The target is the NADP-dependent 3-hydroxy acid dehydrogenase YdfG from Actinopolymorpha cephalotaxi.

Target sequence: MERVSSEIGAPRVLVNAAATDAPGPAEDLAVEDWERVVRVNLTAPFLLAKLAFPYMRQAGGGTIVNVASVAGRRGWPNATAYCATKFGLTGLTQALAAEGAPHGIRVMSMYPGSMATHWGSFEPSDRMRREPRPAEESLPAREVADYIAWLVTAPDHLVVTEAVVAPIRERGWP

Starting minibinder: MRVRLTPAKDPHGNEFILAVPLLDDDEISPESLVAVEYAGVEVEAVLNAPVFEVTEDGPRRVR

Folding the sequences together gives this model.
């Protein structure tokens, strides 16, 4: 019996937003940090999807959204573990989508570009030392979330398999 | 591998699982923030959600 199902319900929608990193030159990256980033960003989405699949199949369908990054489409310096896991998440998503399609399970990749990383941390004590970037350079997380809501409400026969969602002034994109 | 798991409902009322990696209380990744906004839950509530160890047999509550 699935512990997730018995403790917190049987999900029809799974949003995998696992993300951590270990920034810095590859030669300075500790193996332990590499392994941690892999476990969080790639292994956890796999395990959660694996556990959700039987329930989604039994329910006659489901939706999995894997939140990757533009770093899953292009590599950047000082982000080796992060990029590797976001590229890997793309492959995982494609494999799960192929397995899920016969059962009405949609599995899709979202590739956000720059987003406002301190949206929920604009506390009065820190506000003077922070400068929010304009939406043209850094998307509010709410706008990306609104797009996920649209994807989930799309007709069952319509699948958006991959979506790059970036501010219009995203550096180095396209 | 530790995550905060929060049950939530999508806009259609379907149950789903919000999985957020264990981070400091005042830090949340952009990808996690997207999922929090989609879930319509407060960031502070997610940061206080129960912590689970993700295992091959499923998540196991550890806090």
């Amino acid at each position: 019996m699935e512990r997730v199902s018995s403790e917190i319900g049987a999900p029809r929608v799974l949003v995998n937003a696992a993300a951590t990193d270990a920034p810095g030159p590859a030669e300075d990256l500790a193996v332990e940090d590499w392994e941690r980033v892999v476990r969080v960003n790639l292994t956890a989405p796999f395990l959660l999807a694996k556990l959700a699949f039987p329930y989604m199949r039994q329910a006659g369908g489901g939706t999995i959204v894997n939140v990757a990054s533009v770093a899953g489409r292009r590599g950047w310096p000082n982000a080796t573990a992060y990029c590797a896991t976001k590229f890997g998440l793309t492959g995982l998503t494609q494999a799960l989508a192929a397995e899920g399609a016969p059962h009405g399970i949609r599995v899709m990749s979202m590739y956000p570009g720059s987003m406002a990383t301190h949206w929920g941390s604009f506390e009065p004590s820190d506000r003077m030392r922070r400068e929010p970037r304009p939406a043209e350079e850094s998307l509010p997380a709410r706008e990306v979330a609104d797009y996920i809501a649209w994807l989930v409400t799309a007709p069952d026969h319509l699948v958006v398999t991959e979506a790059v969602v970036a501010p219009i002034r995203e550096r180095g994109w396209p | 591998m530790r995550v905060r798991l929060t049950p939530a409902k999508d806009p259609h009322g379907n149950e789903f699982i919000l999985a957020v990696p264990l981070l400091d209380d005042d830090e949340i990744s952009p990808e996690s923030l997207v999922a929090v906004e989609y879930a319509g839950v407060e960031v502070e509530a997610v940061l206080n959600a129960p912590v689970f160890e993700v295992t091959e047999d499923g998540p196991r509550r550890v806090r």

Every structure and binding outcome here is computed, and none has been measured.

## Round 1: F16W

Phe16, on the binder's second strand, rests against the target's Val13 and Val15. What does the larger ring of F16W do?

Prediction: Binding is expected to stay about the same, so the starting design remains the baseline. Tryptophan touches the same valines, suggesting that either ring suits them. The pose shifts, and binder Ile17 forms a backbone hydrogen bond with target Val13.

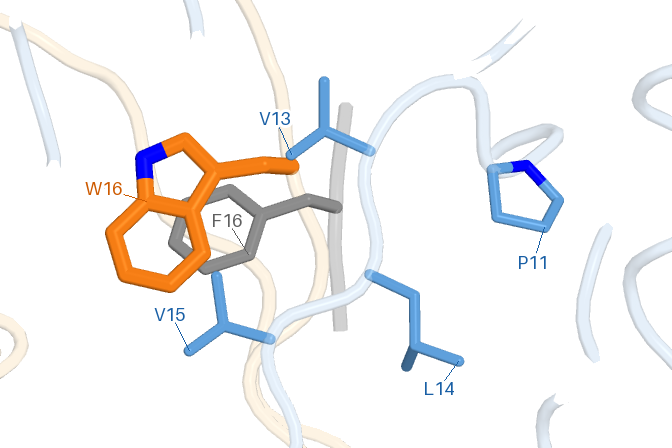
F16W beside target Val13 and Val15, with the old side chain in gray, the new in orange and target residues in blue. In every panel, a dashed line is a polar contact in that particular model; a bond that most other predictions lack is treated as absent in the text.

## Round 2: E37Q

Glu37, in the binder's first helix, lies against target Ala141 and Arg142. How does E37Q, which removes its charge, fare?

Prediction: This replacement is expected to reduce affinity. No reliable pose emerges. Glutamine may give up a favorable attraction to the nearby arginine.

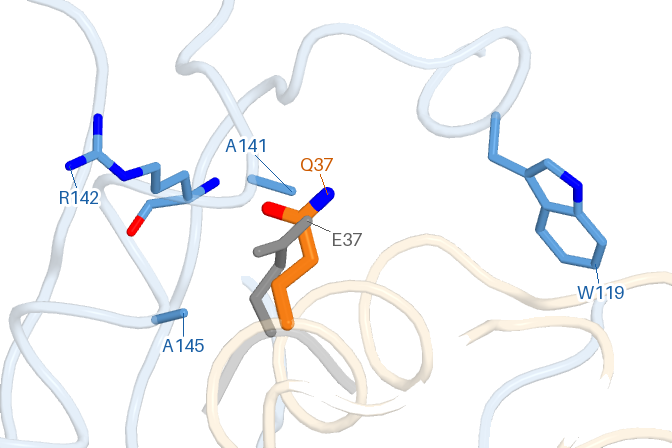
E37Q with target Ala141 and Arg142.

## Round 3: S29G

Binder Ser29 sits in the loop before that helix, touching target Ala19. What happens when S29G removes the side chain?

Prediction: The variant is predicted to bind worse. Its placement is uncertain, perhaps because glycine loosens the loop and loses serine's contact.

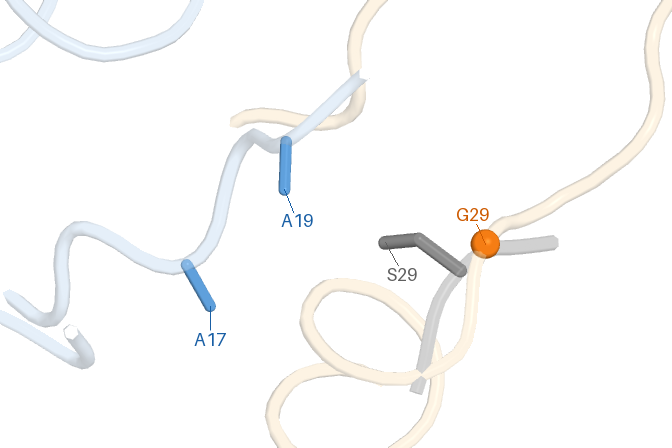
S29G near target Ala17 and Ala19.

## Round 4: E15T

Glu15, on the binder's second strand, only grazes the target from Ala10 to Val13. Does E15T make a difference?

Prediction: E15T is predicted to diminish binding. The complex has no dependable pose, which the glutamate's faint contacts do not explain.

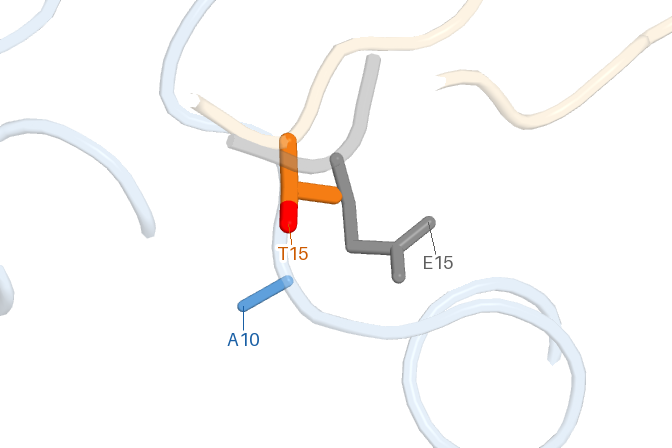
E15T near target Ala10.

## Round 5: P30F

Pro30 begins the binder's first helix, against target Met115 and Thr117. How does an aromatic ring do here, in P30F?

Prediction: A weaker binder is expected. No clear binding arrangement appears. Proline suits the start of a helix, and phenylalanine may be too bulky for this spot.

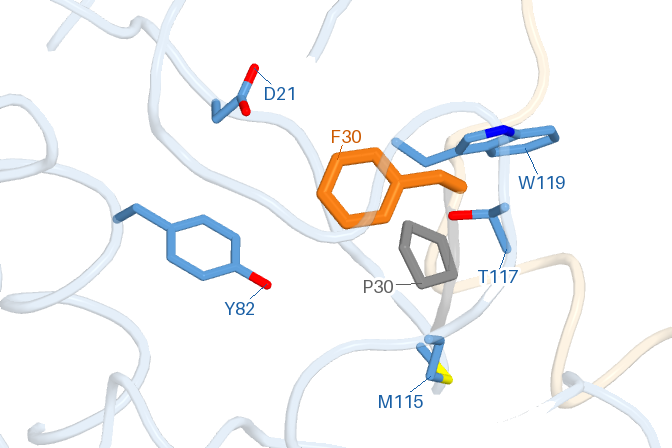
P30F with target Met115, Thr117 and their neighbors.

## Round 6: Y38A

Tyr38, in the same binder helix, contacts target Val15 and the helical residues Ala145, Ile148, Ala149 and Val152. What follows when Y38A trims it to a methyl group?

Prediction: Y38A is expected to enhance affinity, and it enters the baseline. The pose shifts, with Ala38 meeting target Met115 and Val144 and making a backbone hydrogen bond to Ala145. Binder Ile17 also pairs with target Val13, but that happened with F16W without a gain. The likelier explanation is that alanine lets the helix seat more snugly.

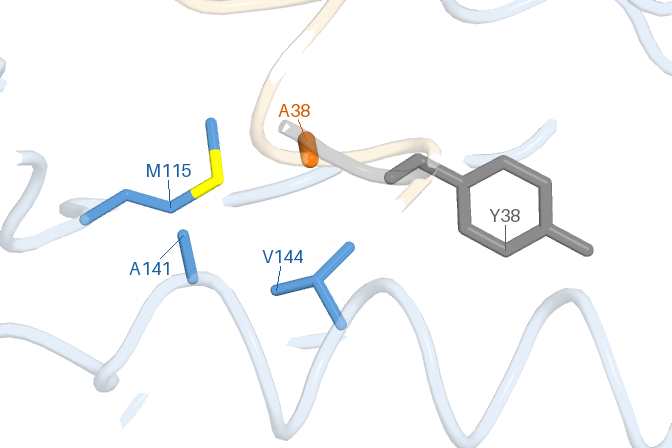
Y38A with target Met115, Ala141 and Val144, the old binder laid onto the new pose.

## Round 7: E15D + F52G + G58V

In the baseline, binder Glu15 touches target Pro11, Phe52 on the third strand touches Val4, and loop residue Gly58 brushes Arg3 and Leu51. What does E15D + F52G + G58V do?

Prediction: Together they are expected to reduce affinity. Asp15 and Gly52 hardly reach the target, and Val58 makes no lasting contact. Binder Pro7, Pro59 and Arg61 also lose contacts with the target's first helix. Reduced packing there is a plausible cause, though no single replacement can be blamed.

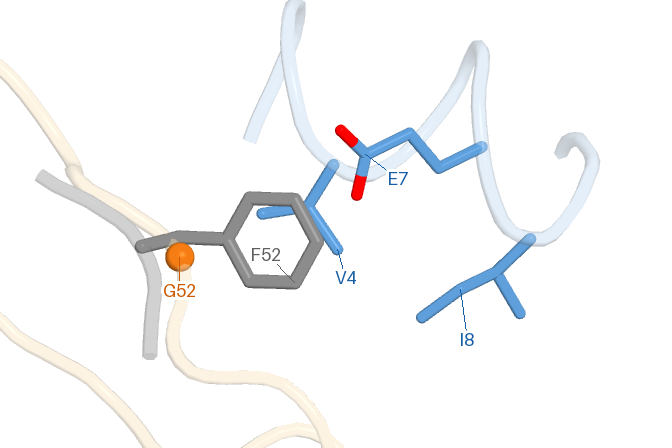
F52G with target Val4, Glu7 and Ile8.

## Round 8: N14W + L33M + A39W

Binder Asn14 meets target Thr153, Leu33 meets Trp119, and Ala39 skims Val15, Ala145 and Ile148. How does N14W + L33M + A39W turn out?

Prediction: This is expected to be a much weaker binder. It has no convincing pose. The tryptophans may crowd the interface, but their effects are not separated here.

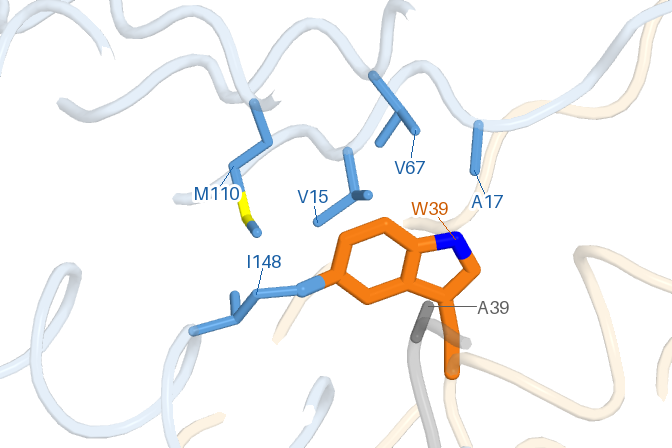
A39W with target Val15, Ile148 and surrounding residues.

## Round 9: S29Q

Binder Ser29 now hydrogen-bonds to the backbone of target Ala19 and touches Thr20. What about a longer polar side chain, with S29Q?

Prediction: S29Q is predicted to diminish binding. Gln29 hydrogen-bonds to Thr20 instead, and binder Asp24 loses its salt bridge with target Arg39. Taken with S29G, this suggests that the site prefers a short polar side chain.

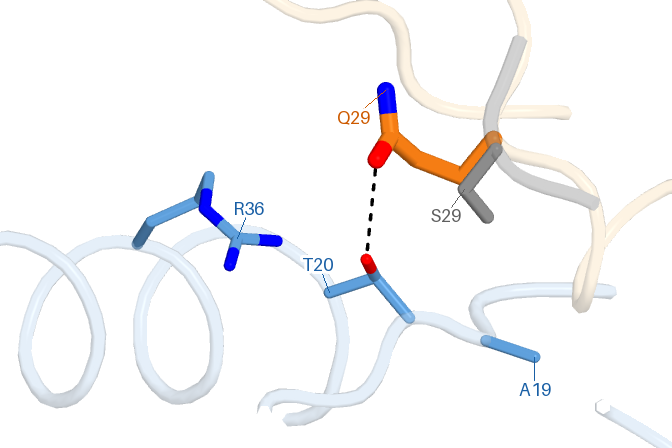
S29Q with target Ala19, Thr20 and Arg36.

## Round 10: S32E

Ser32, in the binder's first helix, hydrogen-bonds to the backbone of target Ala19 through both its side chain and its own backbone. What is the effect of S32E?

Prediction: Binding is predicted to be far worse. No trustworthy pose is found. Glutamate is probably too long for this close approach, and it cannot donate a hydrogen bond as serine's hydroxyl does.

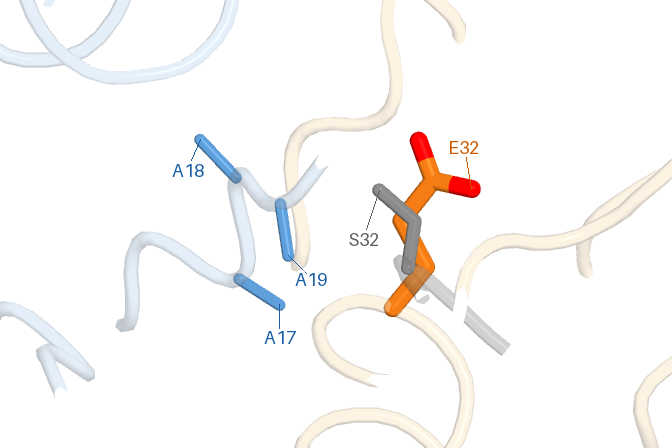
S32E beside target Ala17, Ala18 and Ala19, the variant laid onto the earlier design's pose.

## Round 11: L18Q

Leu18, on the binder's second strand, lies over target Val15 and Ala17. How does the polar replacement L18Q compare?

Prediction: The variant is expected to be a weaker binder. Gln18 keeps only the Ala17 contact, while binder Leu5, Pro7 and Pro50 lose their packing on target Val4 or Ile8. This nonpolar patch seems to need a nonpolar partner.

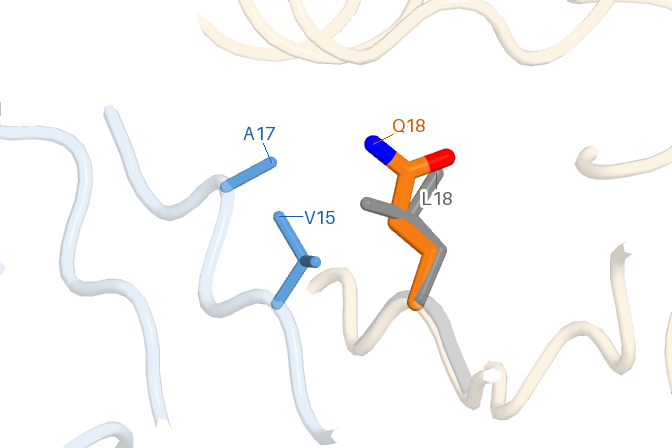
L18Q with target Val15 and Ala17.

## Round 12: L33M

Binder Leu33 leans on Trp119 in a target loop. What does L33M do on its own?

Prediction: Little change in affinity is expected, and the baseline stays. Methionine covers the same ring, so either hydrophobic side chain appears adequate. That points toward one or both tryptophans as the trouble in round 8.

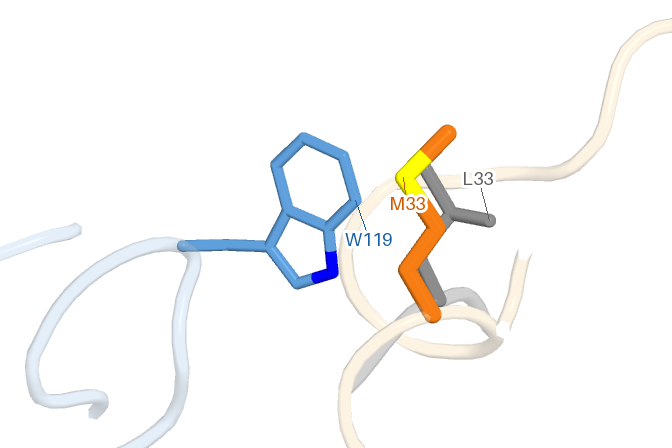
L33M against target Trp119.

## Round 13: D10N

Asp10, on the binder's first strand, touches target Ala149. Does neutralizing it with D10N matter?

Prediction: The variant is predicted to bind about as well as the baseline and is not kept. Asparagine retains the contact, which suggests the charge contributes little.

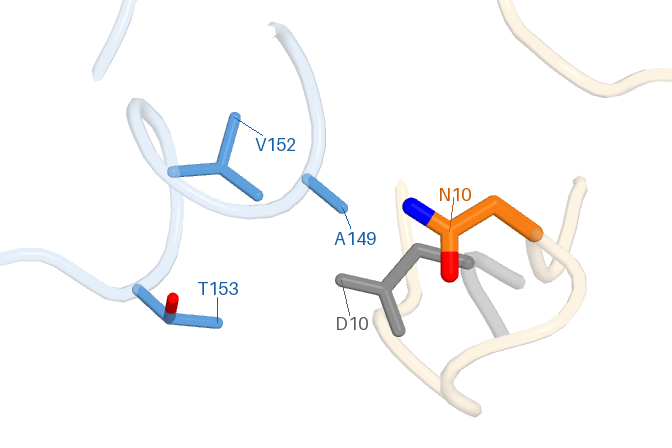
D10N near target Ala149, Val152 and Thr153.

## Round 14: E15T + E31D + A38F

Binder Glu15 touches target Pro11, Glu31 touches Ala19 near the like-charged Asp21, and Ala38 sits against Met115, Val144 and Ala145. What comes of E15T + E31D + A38F?

Prediction: The combination is expected to reduce affinity sharply. The pose becomes uncertain. Phenylalanine restores the bulk removed in round 6, but E15T was unfavorable by itself in the starting design, so the cause may be shared.

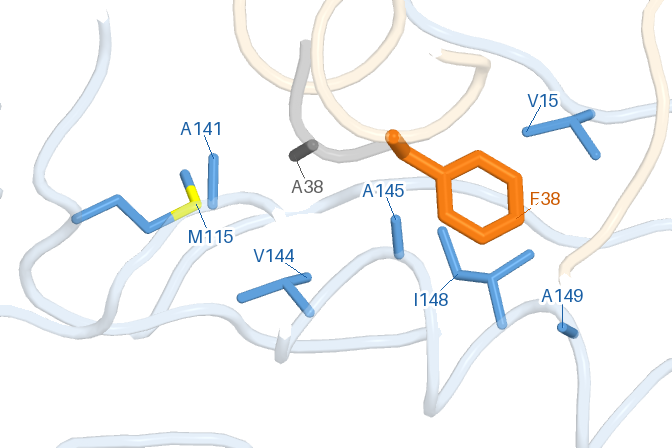
A38F with target Met115, Val144 and Ala145, the variant laid onto the earlier design's pose.

## Round 15: A35N

Ala35, in the binder's first helix, touches target Ala17. How does the amide introduced by A35N fare?

Prediction: A35N is predicted to boost binding greatly and joins Y38A in the baseline. Asn35 keeps the contact, hydrogen-bonds to the backbone of target Ala17 and reaches Val67. Its amide seems to be the right length to satisfy a backbone group that alanine's methyl could only cover.

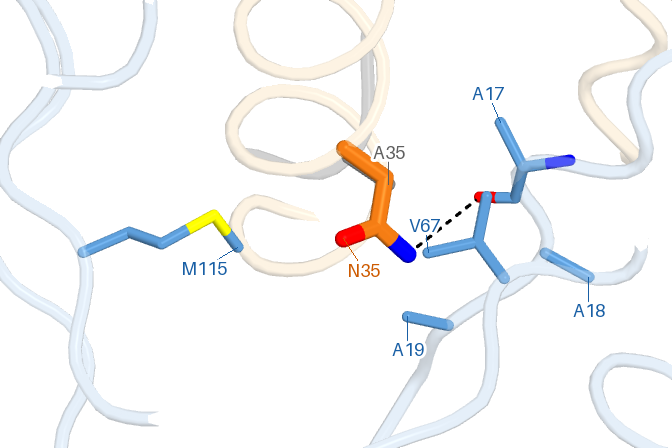
A35N with target Ala17, Val67 and nearby residues.

## Round 16: P11K + N14Q + A49S

Binder loop residue Pro11 scarcely touches target Ala149, Asn14 rests on Thr153, and Ala49 has no consistent target contact. What does P11K + N14Q + A49S bring?

Prediction: A stronger binder is expected, and all three replacements are carried forward. Lys11 forms a salt bridge with target Asp146, and Gln14 spans Val13, Val152 and Thr153. Ser49 still makes no steady contact. Binder His12 gains packing on the target helix, while Arg61 loses its salt bridge to target Glu7. The new charge pair and wider packing may both help, but neither is tested alone.

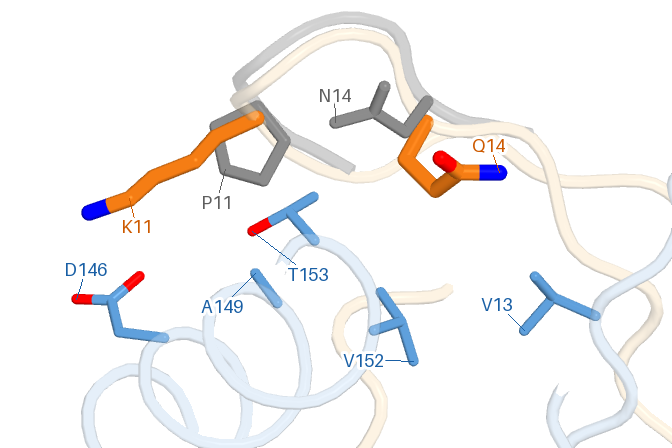
N14Q and P11K with target Val13, Asp146, Val152 and Thr153.

## Round 17: V34T

Val34, in the binder's first helix, contacts target Thr117 and Phe122. What happens when V34T swaps a methyl for a hydroxyl?

Prediction: Affinity is expected to be essentially unchanged, so valine stays. Thr34 hydrogen-bonds to target Thr117 but no longer packs against Phe122, and the two effects may cancel.

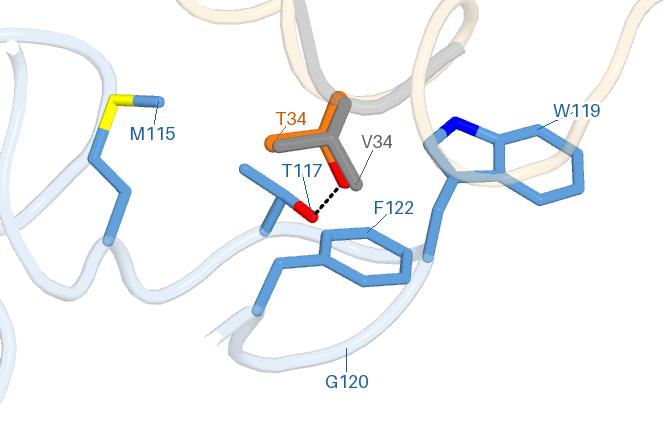
V34T with target Thr117, Phe122 and their neighbors.

## What the target wants

The best design comes from round 16 and carries P11K + N14Q + A35N + Y38A + A49S. It is predicted to bind far better than the starting design, with a confidently modelled interface.

Final sequence: MRVRLTPAKDKHGQEFILAVPLLDDDEISPESLVNVEAAGVEVEAVLNSPVFEVTEDGPRRVR

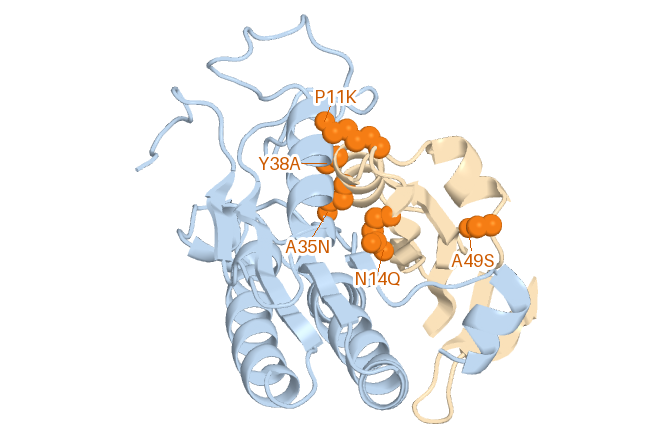
The final complex, with the target in pale blue, the binder in pale orange and side chains that differ from the start as orange spheres.

The predictions favor a binder that engages the target's backbone from Val13 to Ala19. Binder Ile17 and Ala19 pair with it as a strand, supported by an aromatic ring at 16 and a hydrophobic side chain at 18. Short polar side chains supply further hydrogen bonds to that backbone: serine at 29 and 32 and, above all, asparagine at 35.

Elsewhere on the binder, they favor proline at 30, leucine or methionine at 33 against target Trp119, glutamate at 15 and 37, and a small alanine at 38. Lys11, facing target Asp146, and Gln14 are supported only as part of a group. Binder positions 10 and 34 tolerate the conservative replacements tried.

The predictions argue against lengthening either serine, making position 18 polar, or placing a large ring at 30 or 38. Tryptophans at 14 and 39 and glycine at 52 are also suspect, though each appears only in combination with other replacements.